Researcher: The surface our binder covers is mostly beta strand, bordered by bits of loop and helix, on a WYL domain-containing protein from Bacillaceae. The design is a helical minibinder of 77 residues.

The target sequence, possibly a single domain, is: MVKQLEKARKEKRPIEIIYVKKDNAVSQRTILVYGVTDTYIKAYCLKKKQPRIFKLDSILAASFVKKTYPLYA

The starting binder is: SKRIRKRLARRFKKLAKKLGVKSDKIIKKMSAEKLEEYIGMMQIFLNSLKRNLKPGSKREKRKIRKMKRFLNKLGNQ

A model of the two together, with the target as the first chain:
Amino acid sequence: MVKQLEKARKEKRPIEIIYVKKDNAVSQRTILVYGVTDTYIKAYCLKKKQPRIFKLDSILAASFVKKTYPLYA
Amino acid sequence: SKRIRKRLARRFKKLAKKLGVKSDKIIKKMSAEKLEEYIGMMQIFLNSLKRNLKPGSKREKRKIRKMKRFLNKLGNQ
């Protein structure tokens, strides 16, 4: 997962995460990652249009946003 | 439509079973739109586990536990 988040940061690609909050609620968020450490990430939440810090231990899943590439049509 | 909802409910049940979650109460409370939303979430979750974690690892078990807790709460709302 950390490798995928770092790839998203380096390539400046939107990535979807599934994140568990303090109250155990789970949400899916689309983010732009701009910092990765071994304990948290710094990202911009596209829907909320604001920066957020996400604890790595609270990220349940990550997946790149689906894209259509002309070369694969 | 009731047909689409029935298909989504079967898909939800199949995915919830992979996570060890009894889904009948959860499905009863959800619209077709919510079923589709959570199906997508569970699929992303399962694919991410397969890609990123070794089966049976401590980290995998912890993430599954957190997802199960969330899904079980949906049935209690």

How do they meet?

Modeller: The binder's third helix lies across target Ile18, Val26, Leu60 and Ala61, while its fourth reaches target Asp23 through Val26, plus Ile59 and Leu60. All structures and binding outcomes here are computational estimates, and none has been measured. Each trial mutates the best design so far, called the parent, and is compared with it.

Researcher: What happens with serine in place of Phe45, which rests against target Leu60?

Modeller: The design is far less likely to bind, by the model, and the parent stays. No reliable pose emerges. A small polar side chain probably cannot cover the leucine as the ring does.

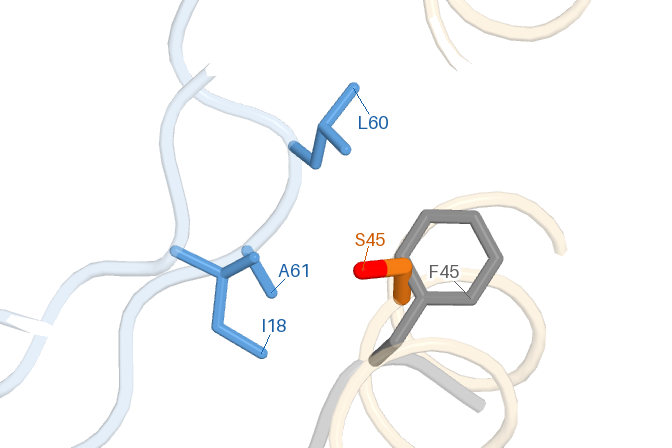
Serine in place of binder Phe45 near target Ile18, Leu60 and Ala61, with the old side chain gray, the new one orange and target residues blue. Throughout, dashed lines are the polar contacts of just the one model drawn; a bond that most other predictions lack is treated as absent in the text.

Researcher: Take phenylalanine in place of Asn52 and histidine in place of Lys66. Asn52 touches target Met1 and hydrogen-bonds to its backbone, while Lys66 lies against target Leu60.

Modeller: The modelled interface improves, and this becomes the parent. Phe52 contacts target Met1 and Gln4, and His66 spans target Val20 and Leu60. Binder Arg59 gains a salt bridge to target Asp57, though binder Met41 leaves target Val26. Broader packing by the rings may explain the gain, but neither mutation can be credited alone.

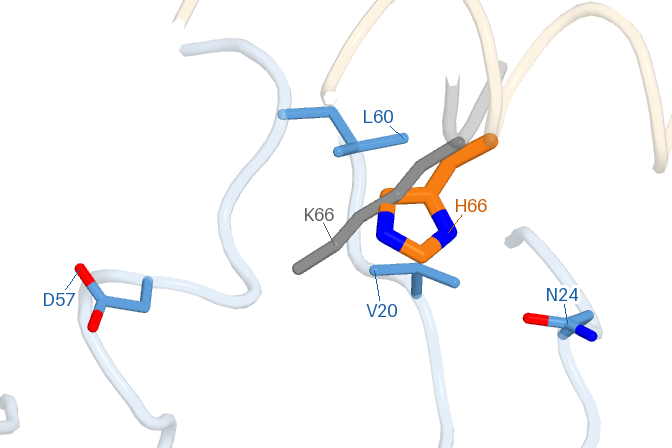
Histidine in place of binder Lys66, with target Val20, Asn24, Asp57 and Leu60.

Researcher: What about threonine in place of Arg62, which hydrogen-bonds to the backbone of target Asp57, plus tyrosine in place of His66, which meets target Val20 and Leu60?

Modeller: That pair underperforms in silico. Thr62 has no lasting target contact, Tyr66 keeps only Leu60, and binder Arg59 loses its salt bridge. Fewer links to Asp57 and Val20 are a plausible cause.

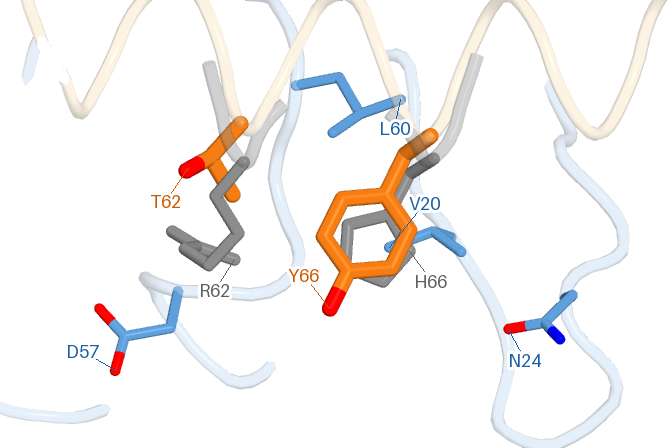
Threonine in place of binder Arg62 and tyrosine in place of His66, near target Val20, Asp57 and Leu60.

Researcher: Consider methionine in place of Phe45 with arginine in place of Lys63. Both old residues touch target Leu60, and Lys63 also hydrogen-bonds to the backbone of target Ile59.

Modeller: The modelled interface deteriorates sharply, and the binder cannot be placed with confidence. As with serine, losing the ring at 45 may be responsible, although arginine could contribute.

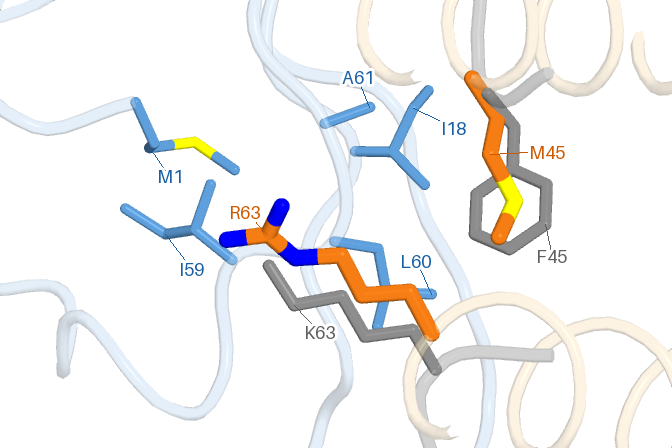
Methionine in place of binder Phe45 and arginine in place of Lys63, near target Ile18, Ile59 and Leu60.

Researcher: And tryptophan in place of Ile44 with histidine in place of Phe52? Ile44 sits on target Ile18, and Phe52 on target Met1 and Gln4.

Modeller: Together they are predicted to be severely damaging. There is no dependable pose to inspect. Tryptophan may be too bulky against the strands, or histidine too polar beside Met1, and this trial cannot separate the two.

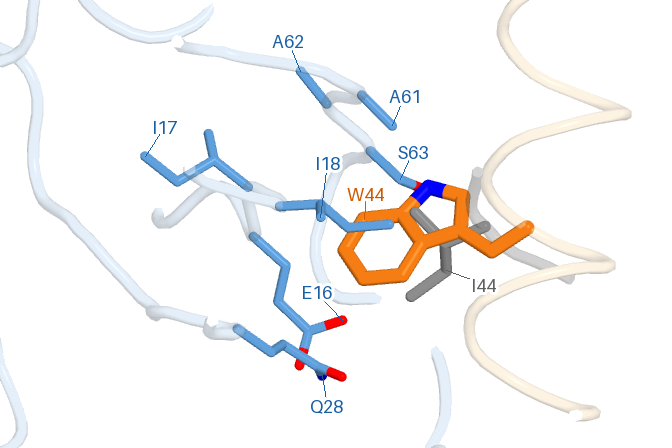
Tryptophan in place of binder Ile44, with target Glu16, Ile18, Gln28 and Ala61.

Researcher: Ser48 touches target Ala61 and hydrogen-bonds to the backbone of target Ala62. How does isoleucine in place of Ser48 fare?

Modeller: It is expected to hurt badly, and the binder's position becomes uncertain. Isoleucine has no hydroxyl for that bond, and its branched side chain probably crowds a spot where the helix runs close to the strand.

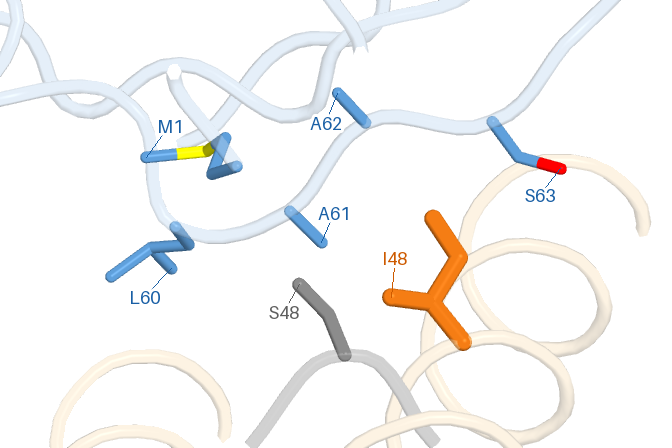
Isoleucine in place of binder Ser48, beside target Ala61 and Ala62.

Researcher: What of phenylalanine in place of Arg69, a fourth-helix residue that only grazes target Asn24?

Modeller: By the model, this design is less likely to bind. The ring does settle against Asn24, but the salt bridge between binder Arg59 and target Asp57 disappears. A hydrophobic ring may gain little from so polar a partner.

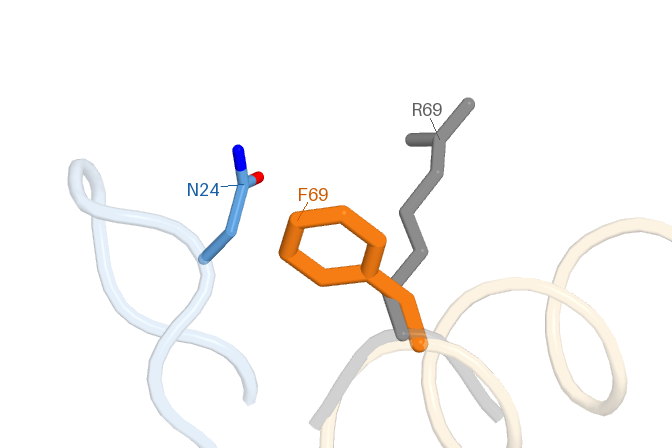
Phenylalanine in place of binder Arg69, beside target Asn24.

Researcher: Suppose there is glutamine in place of Ile44, whose only target partner is Ile18.

Modeller: It is predicted to be tolerated, about level with the parent, which is kept. Gln44 lies against target Glu16, Ile18 and Ala61, and hydrogen-bonds to target Gln28, Ser63 and the Glu16 backbone. The cost of stripping water from its amide may cancel what those bonds offer.

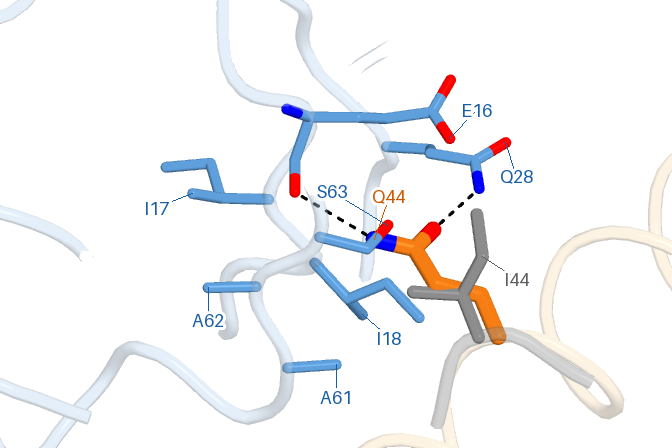
Glutamine in place of binder Ile44, among target Glu16, Ile18, Gln28, Ala61 and Ser63.

Researcher: Another trial has alanine in place of Gly40, which has no stable target contact, and leucine in place of Phe52, which covers target Met1 and Gln4.

Modeller: The modelled interface deteriorates. Ala40 just brushes target Gln28, and Leu52 has no steady partner. Binder Met41 and Ile44 pick up target Val26 and Gln28 respectively, but binder Ser48 and Lys63 lose their hydrogen bonds to the target backbone. The losses seem to outweigh the added packing, whichever mutation causes them.

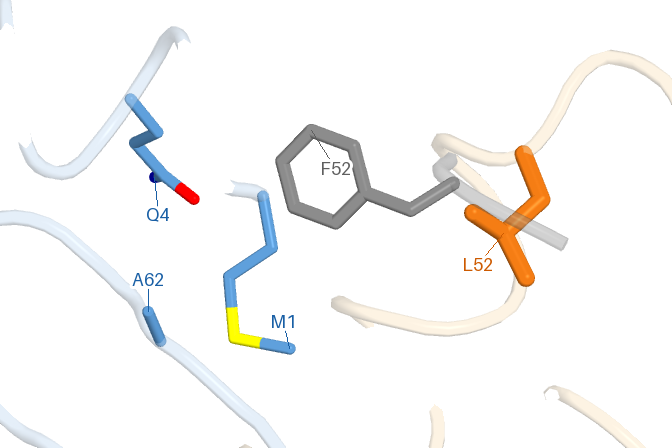
Leucine in place of binder Phe52, with target Met1, Gln4 and Ala62.

Researcher: Arg51, on the third helix, makes only glancing contact with target Gln4. What does histidine in place of Arg51 do?

Modeller: It underperforms in silico by a wide margin. His51 makes no persistent contact with the target, but so small a contact change does not explain so large a drop.

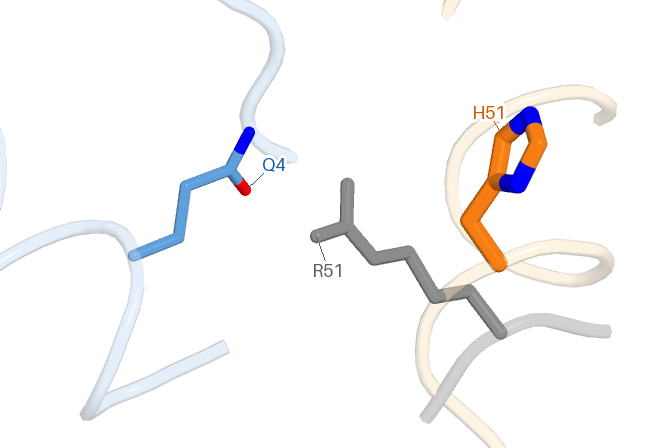
Histidine in place of binder Arg51, with target Gln4.

Researcher: How about tryptophan in place of Phe52, the ring against target Met1 and Gln4?

Modeller: That mutation is expected to hurt. Trp52 touches Gln4 and hydrogen-bonds to it, but gives up Met1. Binder His66 also loses target Val20, while binder Met41 regains target Val26. The new bond appears to be a poor trade for hydrophobic contact with Met1.

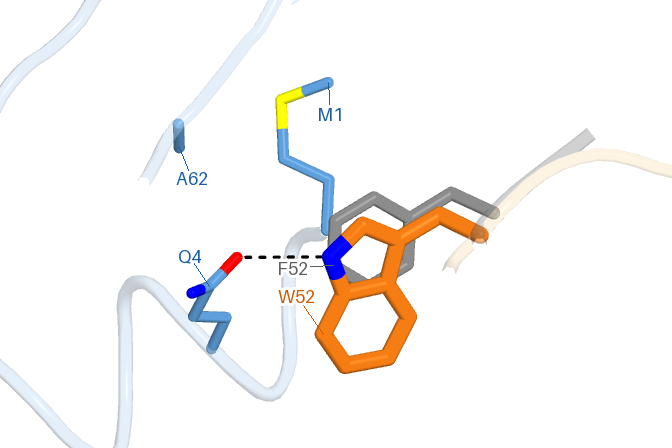
Tryptophan in place of binder Phe52, near target Met1, Gln4 and Ala62.

Researcher: And tyrosine in place of Phe52, starting from those same contacts?

Modeller: Tyrosine is predicted to be damaging. It too leans on target Gln4, hydrogen-bonds there and leaves target Met1. Binder Ser48 loses its backbone bond and binder Arg59 its salt bridge. Both trials suggest that a larger ring with a polar group sits differently here.

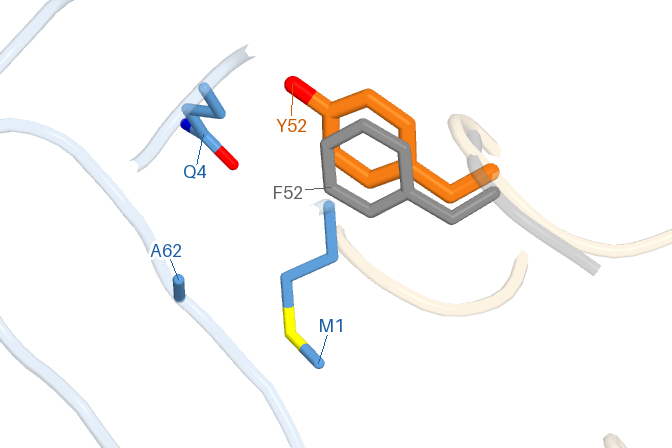
Tyrosine in place of binder Phe52, near target Met1, Gln4 and Ala62.

Researcher: On the fourth helix, Phe70 covers target Ala25 and Val26. What follows from leucine in place of Phe70?

Modeller: Binding becomes much less likely, by the model, with no trustworthy arrangement of the complex. Leucine is hydrophobic too, so this stretch of strand probably needs the ring's reach and flat face.

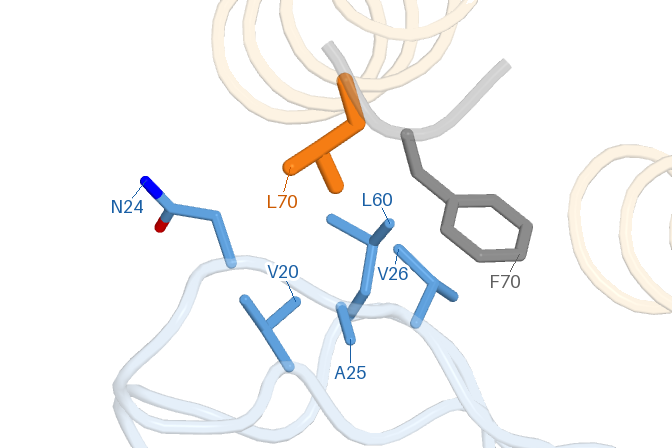
Leucine in place of binder Phe70, with target Val20, Ala25 and Val26.

Researcher: What about leucine in place of Met41, which contacts target Ile18 and Ser27?

Modeller: The modelled interface deteriorates greatly. Leu41 holds Ile18 but loses Ser27. A shorter, branched side chain may fit poorly where methionine can stretch along the surface, though the lost contact alone hardly accounts for the size of the effect.

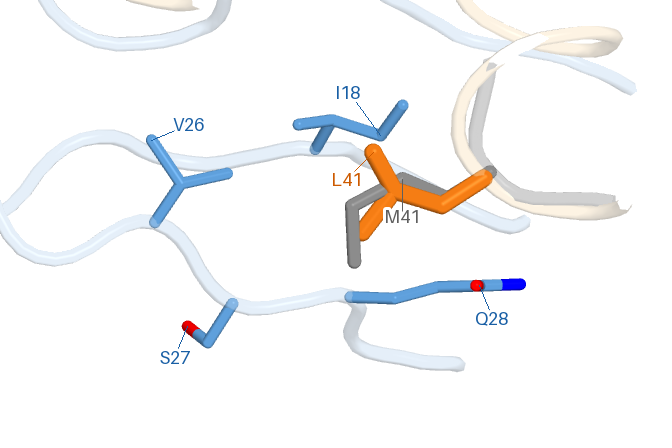
Leucine in place of binder Met41, beside target Ile18, Val26 and Ser27.

Researcher: And methionine in place of Ile44, which rests on target Ile18?

Modeller: This outperforms the parent in silico and is carried forward. Met44 keeps Ile18 and adds target Glu16, Ile17, Gln28, Ala61, Ala62 and Ser63, although binder Arg59 loses its salt bridge. Its flexible chain probably fills the space across these strands without the cost of burying glutamine's polar tip.

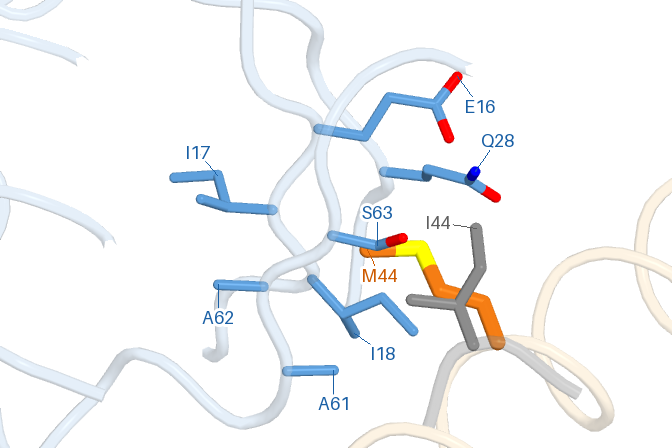
Methionine in place of binder Ile44, among target Glu16, Ile18, Gln28, Ala61 and Ser63.

Researcher: Take leucine in place of Phe52 with phenylalanine in place of Arg69. In this parent, Phe52 meets target Met1 and Gln4, and Arg69 lies against target Asn24.

Modeller: The combination is expected to hurt. Leu52 reaches only Met1, while Phe69 keeps the Asn24 contact. Reduced coverage at 52 is a possible reason, but Phe69 also underperforms alone in the earlier parent, so either could contribute.

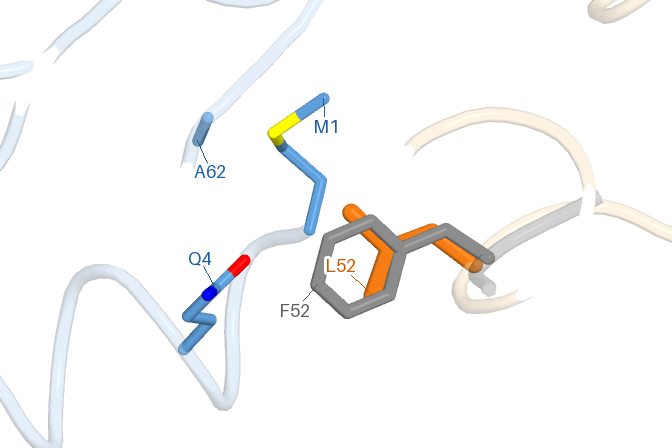
Leucine in place of binder Phe52, shown with target Met1, Gln4 and Ala62.

Researcher: What happens with lysine in place of Arg51, which still just skims target Gln4?

Modeller: Lysine is predicted to be tolerated, with no clear change, so the parent stays. Lys51 touches Gln4 just as lightly. Set beside histidine, this hints that a long, positively charged side chain matters here.

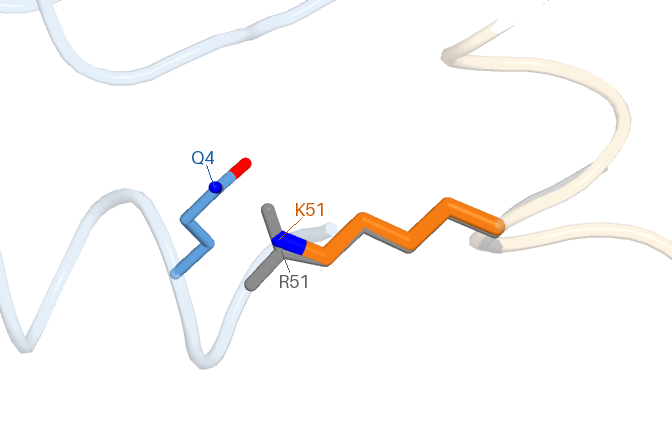
Lysine in place of binder Arg51, with target Gln4.

Researcher: Which design is best overall?

Modeller: The one with methionine in place of Ile44, phenylalanine in place of Asn52 and histidine in place of Lys66. By the model, it is far more likely to bind than the starting design, and its interface is predicted with confidence.

Its sequence is: SKRIRKRLARRFKKLAKKLGVKSDKIIKKMSAEKLEEYIGMMQMFLNSLKRFLKPGSKREKRKIRHMKRFLNKLGNQ

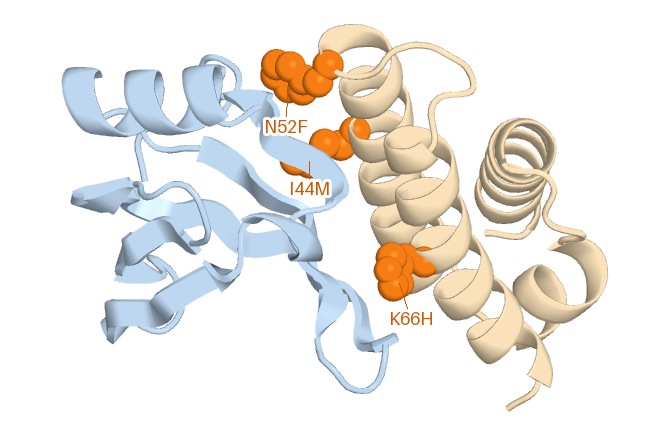
The whole final complex, with the target pale blue, the binder pale orange and side chains that differ from the start as orange spheres.

Researcher: So what does this target want from a binder?

Modeller: The predictions favor closely fitted hydrophobic cover over its strands. That means flexible methionines at binder positions 41 and 44 around target Ile18, with phenylalanines at 45 against target Leu60 and at 70 against target Ala25 and Val26. At 52 they favor phenylalanine, which spans target Met1 and Gln4.

Among the binder's polar residues, they favor a small serine at 48, bonded to the target backbone, and arginine or lysine at 51. The best design also keeps binder Arg62 and Lys63 bonded to the backbone of target Asp57 and Ile59, and His66 on target Leu60, although no trial isolates those three.

The predictions argue against serine at 45, leucine at 41 or 70, isoleucine at 48, histidine at 51, larger rings at 52 and phenylalanine at 69. New hydrogen bonds from 44 or 52 bring no predicted gain, so a well-shaped nonpolar side chain looks the better choice at both.